Interviewer: The surface this binder covers is a stretch of helices, mixing nonpolar and charged side chains, on a DUF4398 domain-containing protein from Chlamydiia.

The target sequence is MKIWMVVGILCFGTLYGAEELALVKELPASQWKEEVATIDEAVIKLTDLRNKELANAAWAQNQGDRLQFQSHNLIDARRYWNEADTSREIAARYQEEIDKLELRKQEVLKRQGIDYTPSES

The starting minibinder is DDDSSDSIRRRLLRVLIEAFLIALRRGNDDAVDEAYRAIYIVARALGSPEARRAIDDVSRLARAYFRRR

Computed backbone of the complex, before any changes:
């Protein structure tokens, strides 16, 4: 509603020699900022989960390797290697969603004239 | 006002449930627990009837999984 008052006048602005009103009308500033903030929060959560699964995968890989090398306990070693493989699969799924969210963030910011390079964590 | 944010949270919830189900099928205790906790947080933030049902379903599955362990 206040957004209409800011723009309800055809929106000045640029600042505008340009169609600044059309830019503002198309996506209210708070909506795109909310979306970016939500993406950032989701990426932080997914990154934390991915890192935990990768740490567990490294730990489980090492446990399986120890059991094979030191005691020839291949049954338990395979259980740990399966756990490591599963943790890697899940981490990869989290990474896929992180990548999609980063691309969405780039798209949202590009519409606002902001260049953003997705981070590689 | 938050339709796009809720859409992102619903996508996130879907991904977390997928990870939870993978962990259950493969028998990965740590992944089950981590995914469950994340599902709970995200679903509470959504607050929708579907999210509440997801918490109930996932809680039931997690309890059954750890009871067998």
């Amino acid at each position: 509603m206040k957004i209409w008052m800011v723009v309800g006048i055809l929106c000045f602005g640029t600042l505008y020699g340009a169609e600044e009103l059309a830019l503002v009308k198309e996506l209210p500033a708070s909506q795109w900022k909310e979306e970016v903030a939500t993406i950032d929060e989701a990426v932080i959560k997914l990154t934390d989960l991915r890192n935990k699964e990768l740490a567990n995968a490294a730990w489980a890989q090492n446990q399986g390797d120890r059991l094979q090398f030191q005691s020839h306990n291949l049954i338990d070693a395979r259980r740990y290697w399966n756990e490591a493989d599963t943790s890697r699969e899940i981490a990869a799924r989290y990474q896929e969603e992180i990548d999609k969210l980063e691309l969405r963030k780039q798209e949202v910011l590009k519409r606002q004239g902001i260049d953003y390079t997705p981070s590689e964590s | 006002d938050d339709d796009s944010s809720d859409s992102i949270r619903r996508r996130l919830l879907r991904v977390l449930i997928e990870a939870f189900l993978i962990a259950l099928r493969r028998g990965n205790d740590d992944a089950v627990d981590e995914a469950y906790r994340a599902i709970y947080i995200v679903a509470r933030a959504l607050g929708s009837p579907e999210a509440r049902r997801a918490i109930d379903d996932v809680s039931r599955l997690a309890r059954a999984y750890f009871r067998r362990r």

How do they meet?

Designer: The binder's first helix lies along that surface, while its second reaches the target's L49 and K52. Every structure and change in binding here is a computer prediction, with nothing measured at the bench.

Interviewer: The binder's L12 rests against the target's A42 and L46. Would ordering L12H get me a better binder?

Designer: No, a far worse one is predicted. The mutant has no reliable placement on the target. Histidine's polar ring probably suits this greasy patch poorly.

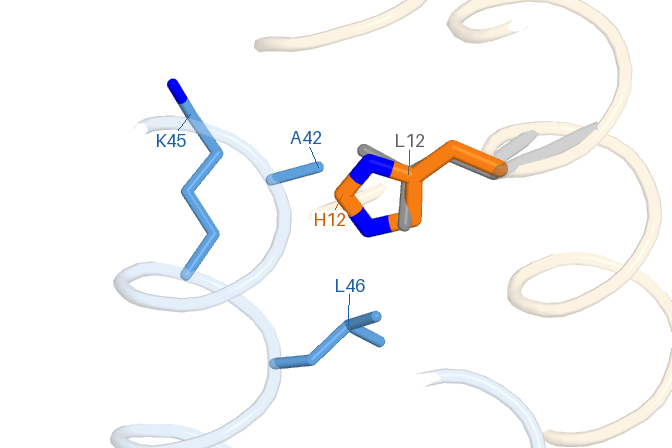
L12H overlaid on the earlier pose near target A42, K45 and L46, with the old side chain gray, the new orange and target residues blue. Each close-up shows one of several predicted models, with close polar atoms joined by dashes; the text follows the consensus of the predictions, so the two can differ.

Interviewer: The binder's R26 touches the target's T86 and forms a salt bridge with E89. What would you expect from R26L?

Designer: Probably much weaker binding, with no convincing pose. Leucine removes a positive charge beside an acidic residue, which may be the cost.

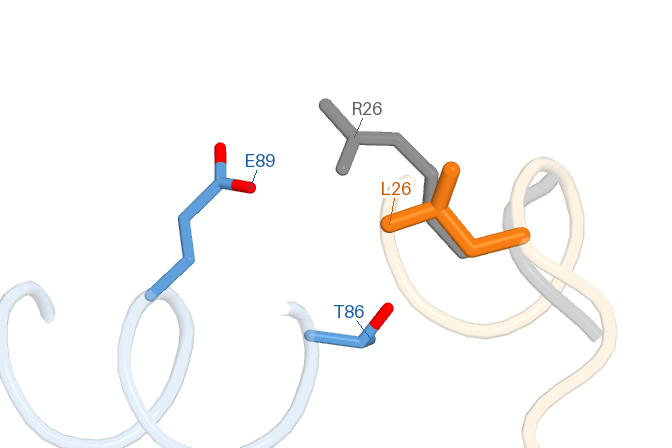
R26L with target T86 and E89.

Interviewer: The binder's V15 contacts the target's R93, Y94 and E97, and its A19 also meets Y94. Your verdict on V15Y with A19E: tighter, looser or the same?

Designer: Far looser in the prediction, and the docking becomes uncertain. Tyrosine may crowd the site, or glutamate may bury a charge, but their effects cannot be separated.

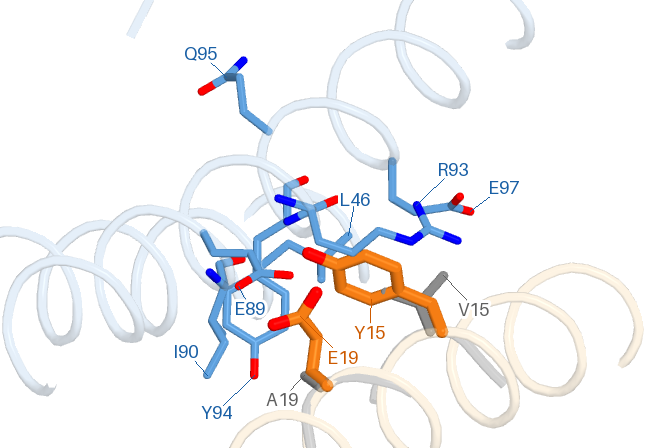
V15Y and A19E overlaid on the earlier pose, near target I90, R93, Y94 and E97.

Interviewer: On the second helix, the binder's E34 pairs with the target's K52. Would E34A bind any differently?

Designer: Yes, more weakly, as modelled. Alanine only grazes the target's L49, the binder shifts, and its R9 leaves the target's T38. The salt bridge likely helps position the binder.

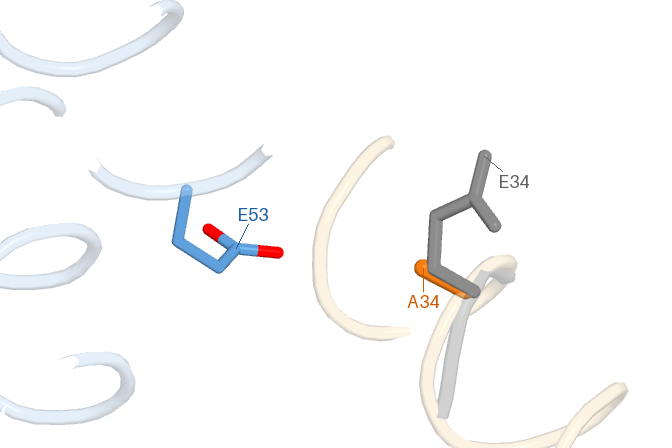
E34A near target E53, with the old binder overlaid on the new pose.

Interviewer: The binder's S5 sits against the target's T38 and hydrogen bonds to it. Is S5D worth ordering?

Designer: No, it is predicted to be far worse, and no dependable pose emerges. Aspartate brings negative charge toward the target's E34 and E35, so repulsion is plausible.

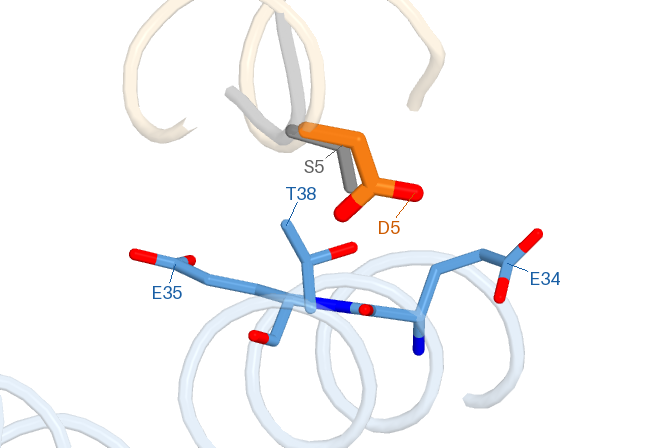
S5D overlaid on the earlier pose, with target E34, E35 and T38.

Interviewer: In the opening loop, the binder's D2 lies near the target's E34. What should D2S do?

Designer: Probably strengthen binding. The pose adjusts, and S2 makes a backbone hydrogen bond with that glutamate. Removing one of two neighboring negative charges likely lets the loop settle. This mutant becomes the incumbent.

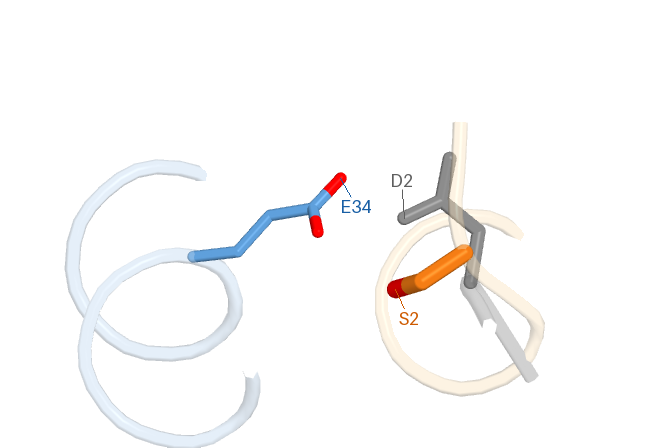
D2S with target E34.

Interviewer: The binder's I22 leans on the target's I90. Is I22Y tighter, looser or the same?

Designer: Much looser than the incumbent, by prediction. Tyrosine finds no lasting contact, the binder moves, and its R26 loses the bridge to the target's E89. The ring may be too large to sit where isoleucine does.

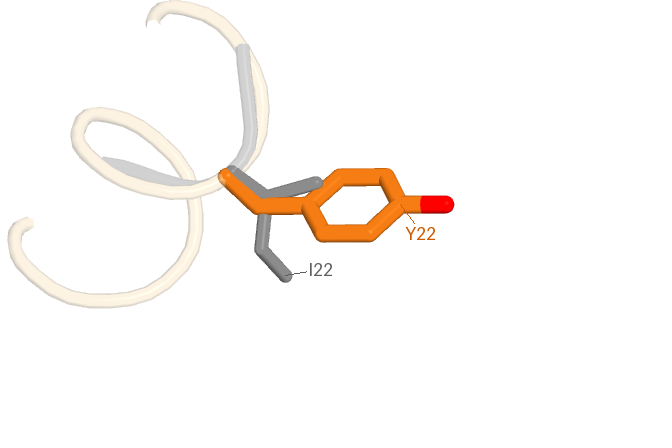
I22Y, with the old binder overlaid on the new pose.

Interviewer: In the incumbent, R9 just brushes the target's T38 and E41. Would R9K change anything?

Designer: Yes, computed binding is far weaker. Lysine lies against T38, and in a shifted pose the binder's R26 gains a hydrogen bond to the target's T86, while its A38 leaves the target's L49. These contacts do not explain so large a loss.

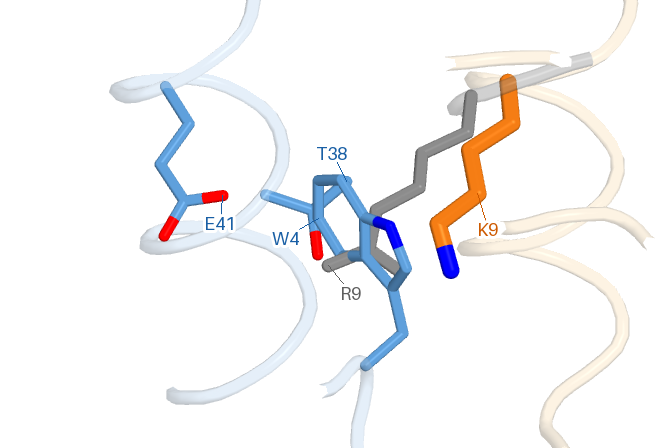
R9K with target W4, T38 and E41.

Interviewer: The binder's I8 nestles against the target's E35, T38 and I39. Would I8L be a better purchase?

Designer: No, the prediction is far worse, without a trustworthy pose. Leucine is similarly greasy but branches farther from the backbone, so shape seems to matter.

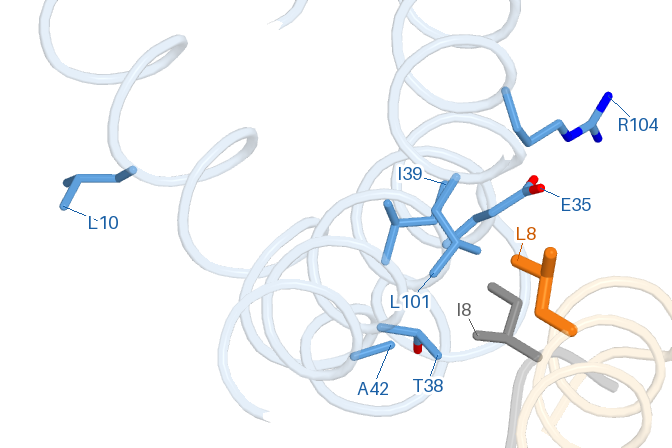
I8L with target residues including E35, T38 and I39.

Interviewer: What would you expect if that same isoleucine is replaced in I8P?

Designer: Probably a large weakening, again with no clear placement. Proline offers less packing surface and tends to disrupt helices. Both mutations suggest a site closely fitted to isoleucine.

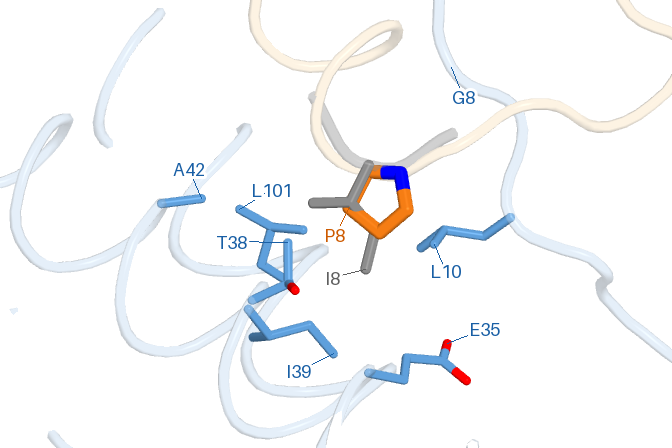
I8P overlaid on the earlier pose, near target E35, T38 and I39.

Interviewer: The binder's S5 still hydrogen bonds to the target's T38, while its R14 has no regular partner on the target. Your verdict on S5E with R14K?

Designer: Far looser, as computed. E5 still touches T38 but loses the hydrogen bond and approaches the target's E34, while K14 stays unengaged. The binder shifts, gaining contacts from A19 and I22, but its N28 loses a hydrogen bond to the target's S87, and its own E34 nears the target's E53. Repulsion at position 5 would fit S5D too, though R14K may contribute.

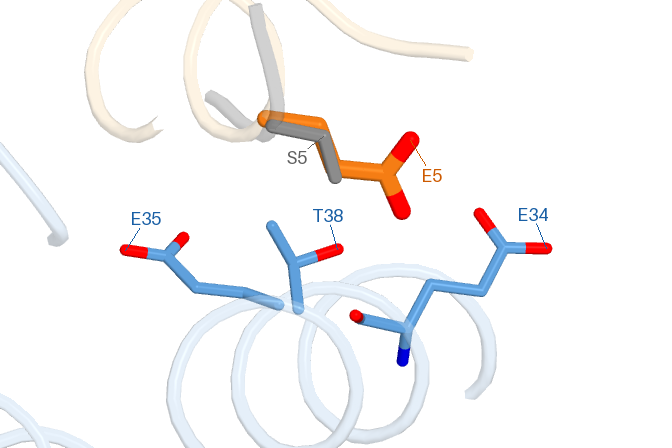
S5E with target E34, E35 and T38.

Interviewer: The binder's E18 forms a salt bridge with the target's R93. Would E18K bind differently from the incumbent?

Designer: Yes, it is expected to bind far more weakly. The pose changes, and lysine sits near R93, probably turning attraction into repulsion.

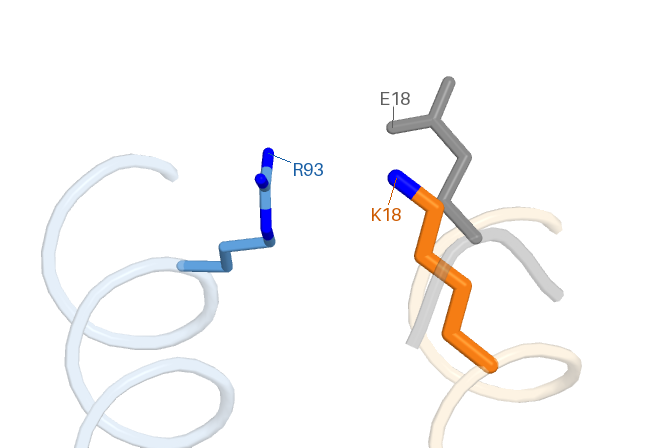
E18K with target R93.

Interviewer: The binder's L13, on the first helix, makes no consistent contact with the target. Should I order L13Y?

Designer: No, it is modelled as far worse. Tyrosine makes no consistent contact either, yet the binder moves, bringing its I22 against the target's E89 and breaking the bond from its N28 to the target's S87. Any effect seems indirect, and the cause is unclear.

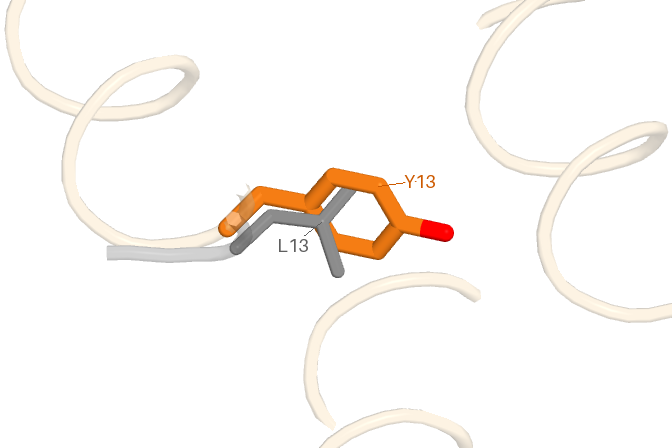
L13Y, with the old binder overlaid on the new pose.

Interviewer: The binder's E18 and R26 bridge to the target's R93 and E89 respectively, and R26 also touches T86. What would you expect from E18D with R26K?

Designer: Probably stronger binding, so both mutations enter the incumbent. In the altered pose, D18 has no stable target contact and K26 keeps only T86. With both bridges gone, the contacts do not explain the gain, and neither mutation can take sole credit. Unlike E18K and R26L, these keep the original charges, which may matter more than the particular pairings.

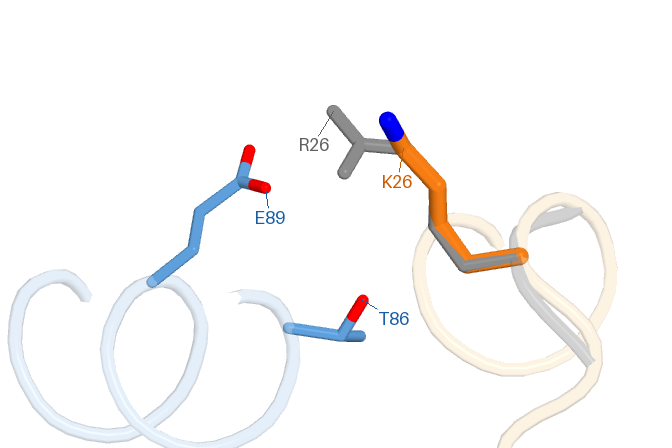
R26K with target T86 and E89, the old binder overlaid on the new pose.

Interviewer: On the second helix, the binder's A31 scarcely reaches the target's E53 and I90. Tighter, looser or the same with A31S?

Designer: Tighter, in the model. Serine hydrogen bonds to E53, and the binder's I22 gains contact with the target's E89. A hydroxyl likely supplies a partner for the glutamate while adding little bulk. The incumbent now includes A31S.

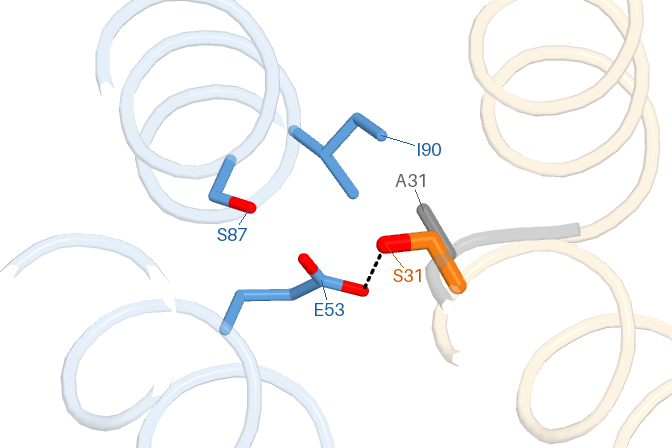
A31S with target E53, S87 and I90.

Interviewer: The binder's R11 forms a salt bridge with the target's E97, and its A19 rests on the target's Y94. Would R11S with A19S make any difference?

Designer: No, essentially none is predicted, so the incumbent stays. S11 hydrogen bonds to E97, and S19 still meets Y94. The binder's I8 trades the target's E35 for R104, and its N28 gains packing and a hydrogen bond to the backbone of the target's E83. The serines may preserve enough of each interaction, or their effects may cancel.

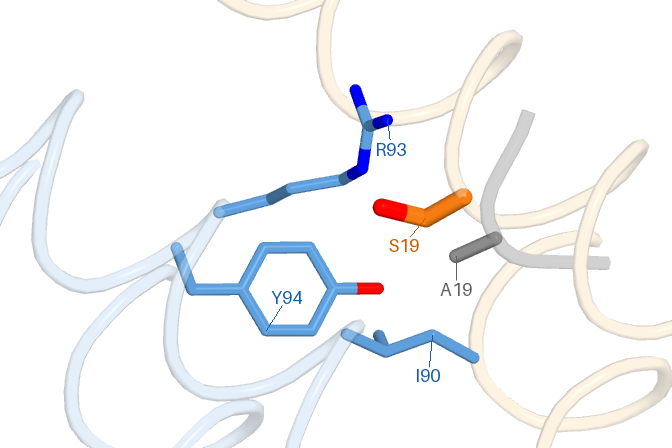
A19S with target I90, R93 and Y94.

Interviewer: Which design comes out best overall?

Designer: The one carrying D2S, E18D, R26K and A31S. It is predicted to bind far better than the start, with a confidently modelled interface.

Its sequence is DSDSSDSIRRRLLRVLIDAFLIALRKGNDDSVDEAYRAIYIVARALGSPEARRAIDDVSRLARAYFRRR

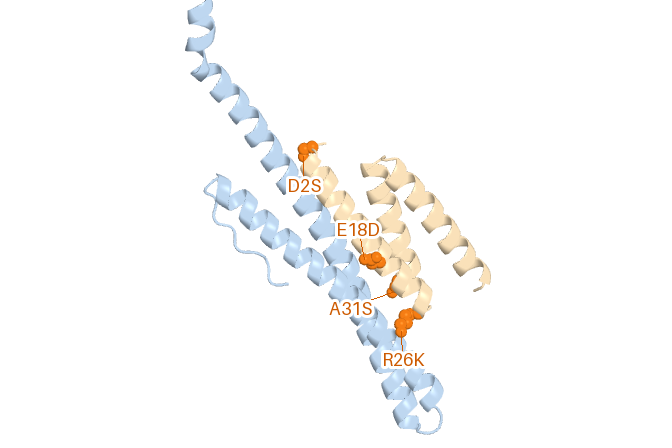
The final complex, with the target pale blue, the binder pale orange and side chains that differ from the start as orange spheres.

Interviewer: What does this target want from a binder?

Designer: The predictions favor closely fitted nonpolar side chains along the first helix: I8 against the target's T38 and I39, L12 against A42 and L46, and I22 against I90. The binder's V15 and A19 cover the target's Y94, though they change only in paired mutants here.

Around that core, they favor small hydrogen-bonding residues, with the binder's S2, S5 and S31 meeting the target's E34, T38 and E53. They also favor keeping the binder's E34 for the target's K52, an acidic residue at binder position 18 and a basic one at 26.

They disfavor acids at binder positions 2 and 5, lysine at 18, histidine at 12, tyrosine at 22, and leucine or proline at 8. The binder's R9 and L13 are also best kept, although their contacts give little sign of why.